Designing an antibody Fv against a Marseillevirus DUF1553 domain-containing protein

The target was the DUF1553 domain-containing protein of an unclassified Marseillevirus.

Target sequence, possibly a single domain of the protein: MSVEFGSFNELSRCLRSKATSELSSNVIRAVAAKFANAKITSDAEATERLKEAFRQVSYVRNTNNLSNAEQDIVAGSLFECSKTQ

Starting Fv, numbered sequentially along each chain: VH: QVQLQQSGPGLVKPSQTLSLTCGISGDSVNTDFVGWNWLRQSPSRGLEWLGRTYYYDRWQNDYAVSMKSRITINPDTSRNQFSLQLNSVTPEDTAVYYCARPGRGFLFGVFSGLGVWGRGTLVTVSS VL: QSVLTQPPSASGTPGQRVTISCSGSSSNIGSSYVNWYQQVPGKPPKLLIYYNSNRPSGVSDRFSGSKSGTSASLAISGLQSEDEADYYCEARDTKLDETVFGGGTKLTVL

All structures and binding effects here came from computation rather than measurement.

1. VH L107D and VL Y50D put aspartates in place of a leucine that lay against target M1 and V3 and a tyrosine that grazed target M1. Predicted affinity decreased sharply, and the starting design remained the running best. The complex could not be modelled reliably, so the new contacts were unknown. Burying charge against nonpolar residues was a plausible cost, though neither edit was tested alone.

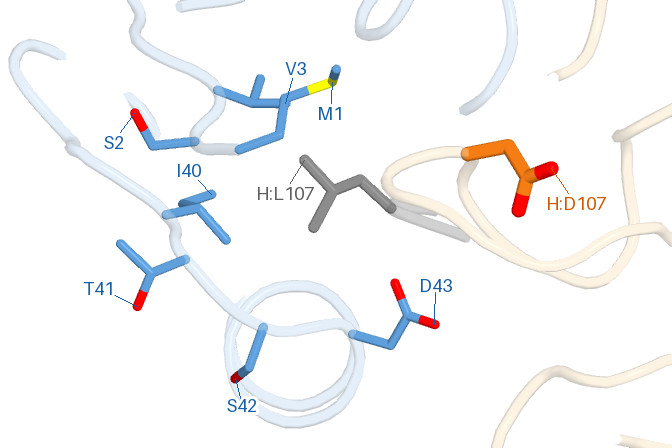
VH L107D near target M1, V3 and I40, with the old side chain gray, the new one orange and target residues blue. Only one of the repeated predictions is pictured each time, with dashes for its possible hydrogen bonds; the text goes by what most predictions agree on, which may be fewer bonds.

2. VH F106L came with VL S31G. The phenylalanine had only brushed target D43, and the serine target T20 and I73. Predicted binding was essentially unchanged, and neither edit was kept. The leucine skimmed target D43 and F79, the glycine skimmed target I73, and VL T94 gained contact with target E22. Trading marginal contacts apparently mattered little.

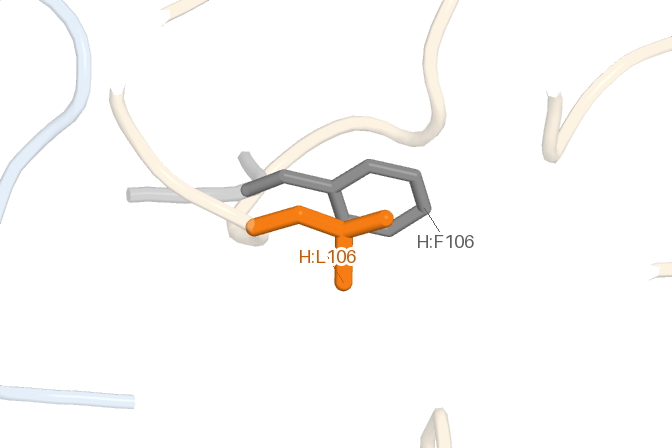
VH F106L, with no target residue near enough to be drawn.

3. VH Y56D replaced a ring resting on target F54 and N65, while VH G105S changed a glycine at the edge of target D43. Predicted affinity stayed about level, so the running best stood. The aspartate only grazed target K51, the serine made no lasting contact, and VL R92 picked up target A69. The tyrosine's packing therefore seemed dispensable.

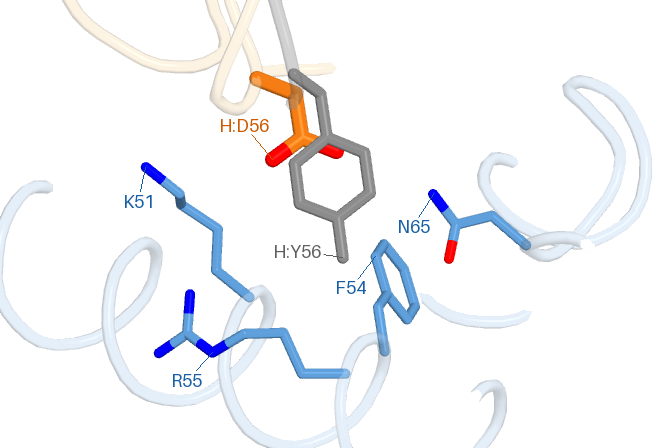
VH Y56D beside target K51, F54, R55 and N65.

4. VL T99F altered a CDR-L3 threonine that had no stable contact with the target. Predicted affinity increased greatly, and this design became the running best. The phenylalanine itself only brushed target D72. Elsewhere, VH Y54 settled against target Q71 and VL Y33 hydrogen-bonded to the target K18 backbone, while VL T94 left target I73. The ring's direct contact hardly explained the gain; its bulk may have helped position the neighbouring loops.

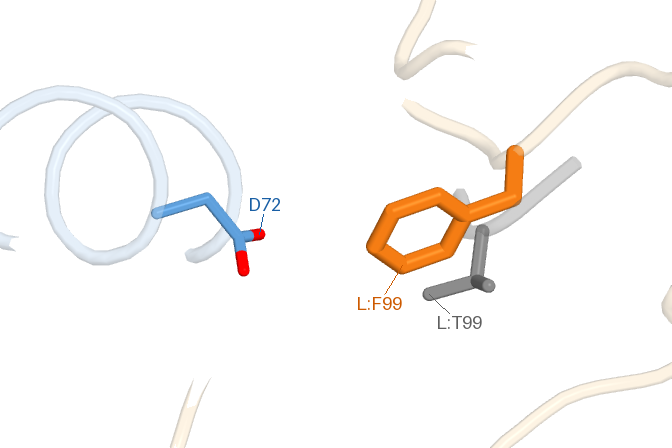
VL T99F with target D72.

5. VH F106R was paired with VL R92K. In the running best, the phenylalanine lay against target V3, I40 and S42, and the arginine touched target A69 and formed a salt bridge with target D72. The pair was predicted to impair binding severely and was dropped. VL K92 preserved both interactions, whereas VH R106 moved to target F79, hydrogen-bonding to its backbone and to target T84. Lost aromatic packing was a possible cause, but the lysine could have contributed.

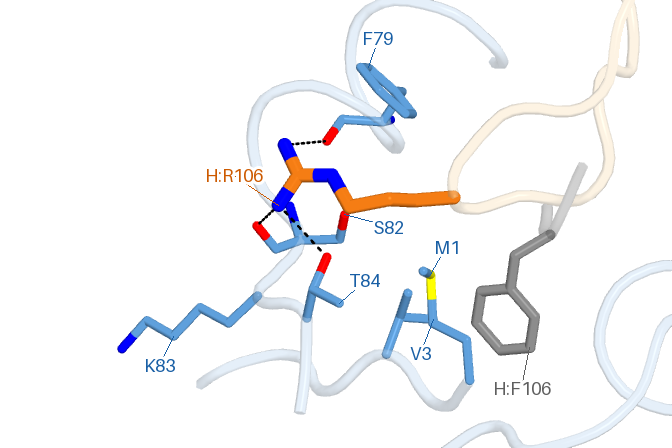
VH F106R with target V3, F79 and T84, the old binder superimposed on the new pose.

6. VL Y33N and VL Y50L each replaced a tyrosine. VL Y33 had contacted target G76 and E80 and hydrogen-bonded to target S77 and the K18 backbone, while VL Y50 leaned on target F79. Predicted binding was reduced, and both edits were discarded. The leucine still reached target F79, but the asparagine retained only target G76. That loss probably outweighed the new contacts of VH F108 with target F5 and VH F111 with target F54.

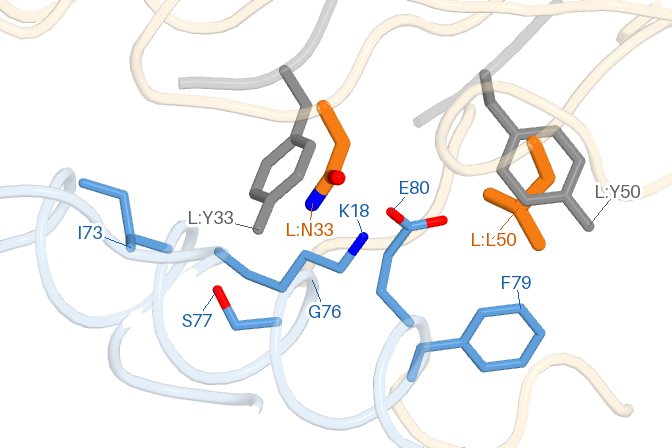
VL Y33N and VL Y50L among target K18, G76, S77, F79 and E80.

7. VH G105T changed the glycine that skirted target D43, and VL S31A a serine lying against target E22. Predicted binding was improved, and both edits entered the running best. The new residues kept the same partners, and VL Y33 lost its hydrogen bond to the target K18 backbone, so the contacts did not explain the gain. Threonine may have stiffened CDR-H3, but neither edit could be credited separately.

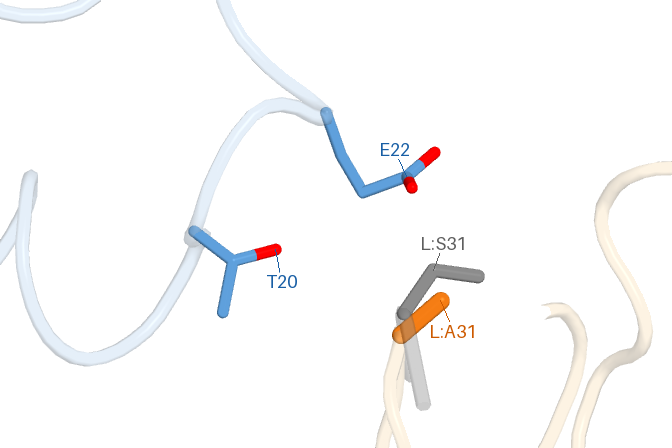
VL S31A next to target T20 and E22.

8. VH Y54L replaced a CDR-H2 tyrosine that hydrogen-bonded to target N68 and Q71 and rested against the latter. Predicted affinity decreased, so the tyrosine stayed. Leucine found no lasting contact and VH F108 lost target F79, although VH D57 gained a salt bridge to target R55 and VH D62 a hydrogen bond to target N68. This polar patch likely suited tyrosine's reach and hydroxyl, both of which leucine lacks.

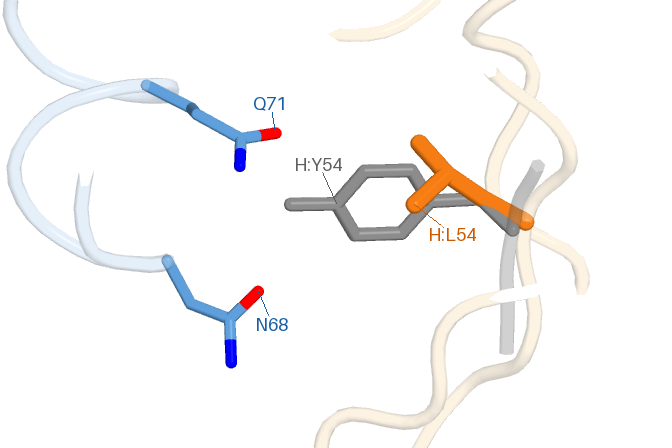
VH Y54L facing target N68 and Q71.

9. VL Y33L was tried alone, at a CDR-L1 tyrosine that no longer held a steady target contact in the running best. The edit was predicted to impair binding and was not kept. Leucine did touch target G76, so the contacts gave no clear explanation. A flat ring may fit the helix surface around that glycine better than a branched side chain does.

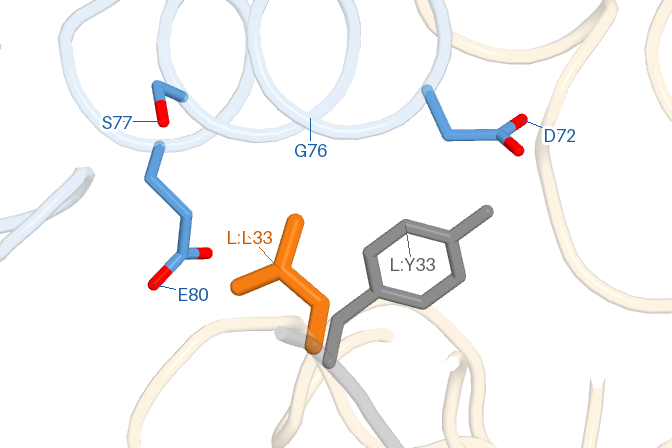
VL Y33L near target D72, G76, S77 and E80.

10. VH Y56T shortened a residue then lying on target K51 and F54, and VL Y33F removed the hydroxyl from a tyrosine without a stable partner. Predicted affinity increased, and both edits were carried forward. VL F33 nestled against target I73, G76 and E80, while VH T56 only grazed target K51 and Q71. Nearby, VH D57 formed a salt bridge with target R55, VH R58 met target N65 and VH Q60 hydrogen-bonded to target Q71, though VH F111 lost target L50. A better-seated ring, a resettled CDR-H2 or both could have been responsible.

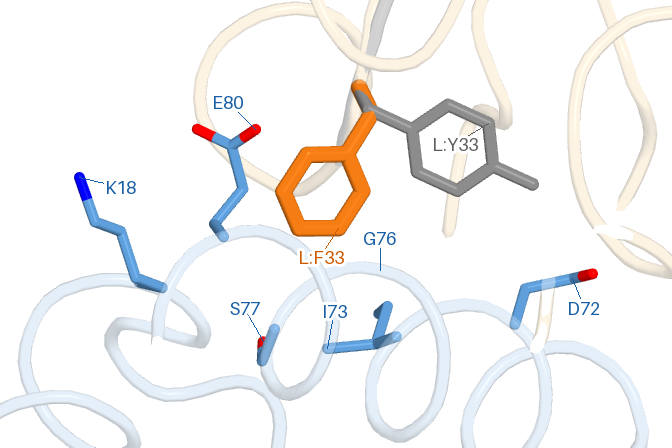
VL Y33F alongside target I73, G76, S77 and E80.

11. VL N52Y and VL R92Y replaced an asparagine that brushed target E80 and the arginine that touched target A69 and paired with target D72. Predicted binding was greatly reduced, leaving the running best as it was. No trustworthy arrangement of the complex emerged. Losing the salt bridge or crowding the interface with new rings might have been the cause.

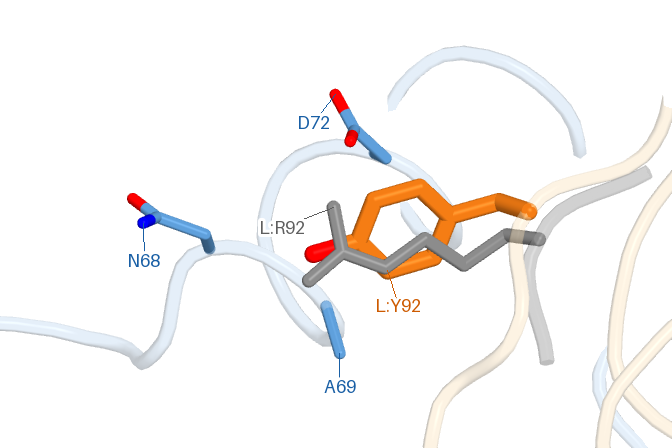
VL R92Y with target N68, A69 and D72.

12. VH R52F changed another arginine salt-bridged to target D72, and VL Y50I the framework tyrosine on target F79. Predicted affinity fell steeply, and the edits were set aside. The phenylalanine lay against target N68 instead, the isoleucine had no steady partner, and VH D32 and F33 lost contact with target T47, the latter also with target L50. The missing salt bridge was a likely contributor, since phenylalanine cannot offset an aspartate's charge.

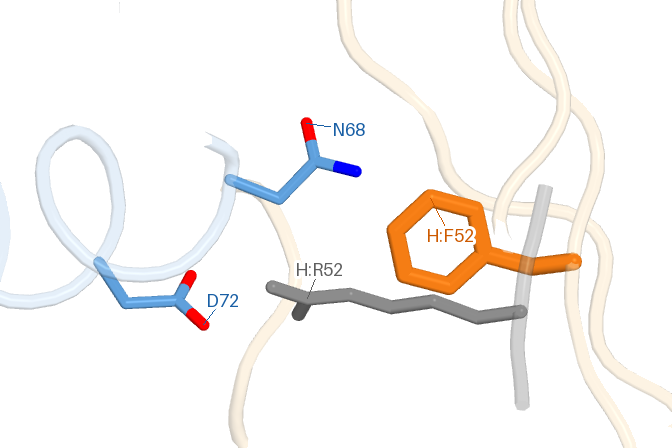
VH R52F beside target N68 and D72.

13. VL R92E, on its own, reversed the charge of the arginine contacting target A69 and D72. Predicted binding was reduced, and the arginine was retained. Glutamate still touched both residues but placed its negative charge close to target D72. Repulsion in place of a salt bridge was the likely reason.

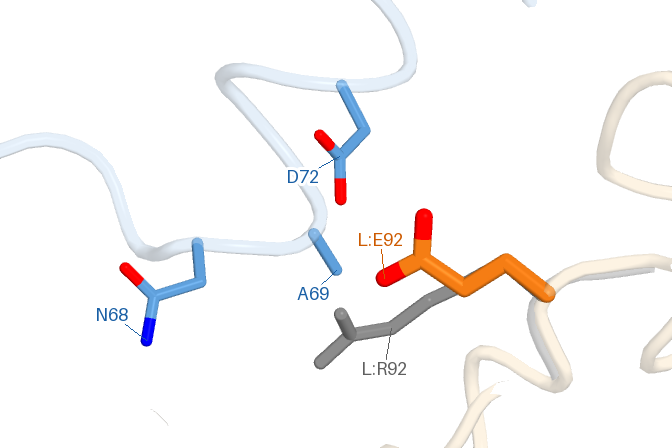
VL R92E near target N68, A69 and D72.

14. VH R52F returned, this time with VL Y50F, again replacing the partners of target D72 and F79 respectively. This combination was predicted to impair binding heavily and was rejected. VL F50 kept hold of target F79, while VH F52 again went to target N68, and VH Y54, D57 and R58 lost contacts with target Q71, R55 and N65. A large loss even with the VL ring preserved pointed toward VH R52F, although that edit was never isolated.

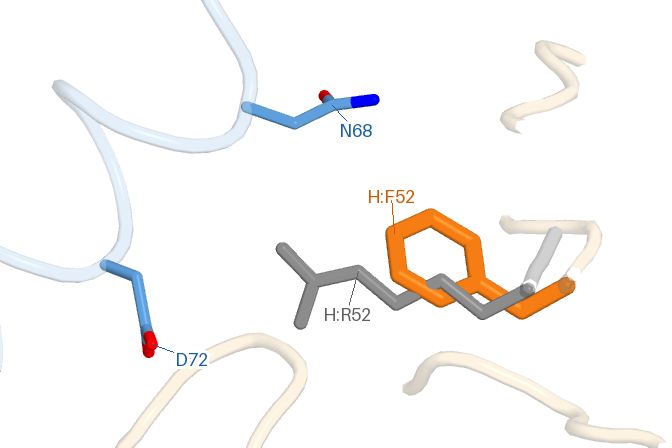
VH R52F with target N68 and D72.

15. VH D32N neutralized an aspartate that touched target T47 and formed a salt bridge with target K51, while VH R104A trimmed an arginine with no stable target contact. Predicted affinity hardly moved, and neither edit was adopted. The asparagine kept only target T47, and the alanine stayed out of contact. The bridge to target K51 seemed to be worth little, unless the edits offset each other.

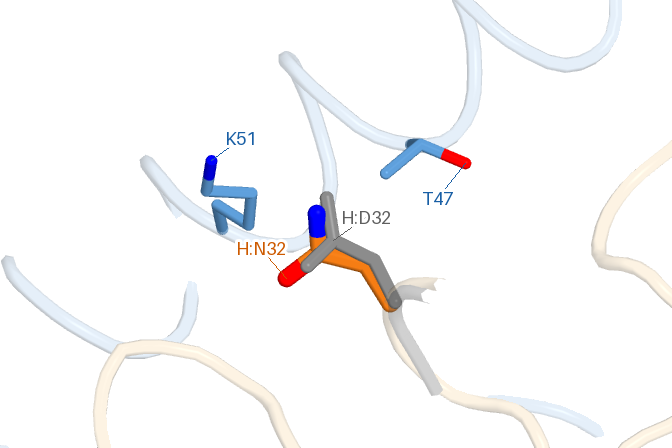
VH D32N next to target T47 and K51.

16. VH F108W enlarged the CDR-H3 ring that sat among target F35, L50, A75 and L78. Predicted binding was about the same, so phenylalanine remained. Tryptophan kept target F35 and L78 and exchanged the others for target F5 and F79. This hydrophobic pocket apparently accepted either ring without rewarding extra size.

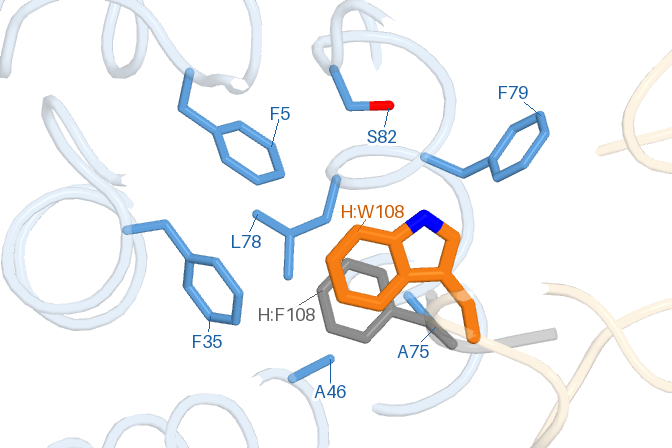
VH F108W among target F5, F35, A75, L78 and F79.

17. VH D57E lengthened the acidic side chain paired with target R55. There was no appreciable change in predicted affinity, and the edit was not carried forward. Glutamate made the same salt bridge, probably because the flexible target arginine could accommodate either length.

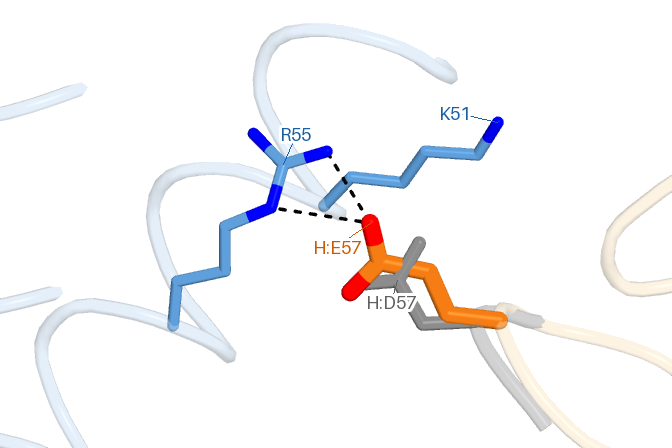
VH D57E facing target K51 and R55.

18. VH T56D changed the threonine grazing target K51 and Q71, and VL Y51V a CDR-L2 tyrosine lying on target G76 and F79. Predicted affinity decreased markedly, and neither edit was kept. The aspartate brushed target K51, and the valine touched target G76, F79 and E80. New polar contacts formed with target K51 and E80, but VH D32, Y54 and R58 lost packing against target K51, Q71 and N65. Since aspartate at VH 56 had been tolerated in trial 3, the lost ring was the likelier cause, though the background differed.

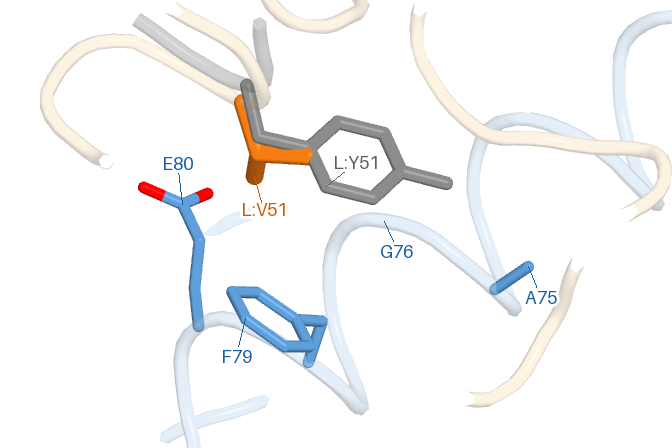
VL Y51V beside target A75, G76, F79 and E80.

The overall best was the design from trial 10, carrying VH Y56T and G105T with VL S31A, Y33F and T99F. Its predicted binding was greatly improved over the start, and its interface was modelled with confidence.

Final Fv: VH: QVQLQQSGPGLVKPSQTLSLTCGISGDSVNTDFVGWNWLRQSPSRGLEWLGRTYYTDRWQNDYAVSMKSRITINPDTSRNQFSLQLNSVTPEDTAVYYCARPGRTFLFGVFSGLGVWGRGTLVTVSS VL: QSVLTQPPSASGTPGQRVTISCSGSSSNIGASFVNWYQQVPGKPPKLLIYYNSNRPSGVSDRFSGSKSGTSASLAISGLQSEDEADYYCEARDTKLDEFVFGGGTKLTVL

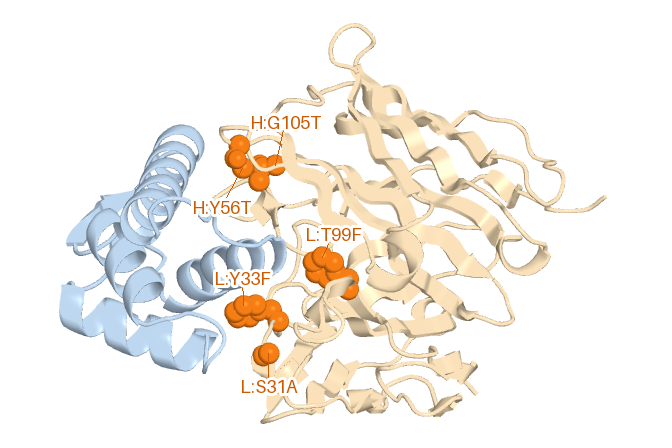
The whole final complex, with the target pale blue, the binder pale orange and side chains that differ from the start as orange spheres.

The predictions favored positive charge around target D72, supplied by arginines at VH 52 and VL 92, and a hydrogen-bonding tyrosine at VH 54 for target N68 and Q71. Along the target helix bearing I73, G76 and F79, they favored aromatic rings at VL 33 and, less certainly, VL 50 and 51. The nonpolar surface around target V3, F35 and L78 was met by hydrophobic residues at VH 106 to 108, with either phenylalanine or tryptophan at VH 108. Phenylalanine at VL 99 gave the largest predicted gain despite making little direct contact.

There was more freedom at VH 56, which needed no ring, at VH 57, which took either acid, and apparently at VH 32, which tolerated asparagine. The predictions argued against placing an acid at VL 92, replacing the arginines that paired with target D72, or swapping VH Y54 or the VL 33 ring for leucine. On the evidence of paired edits only, they also disfavored charged side chains at VH 106 and 107.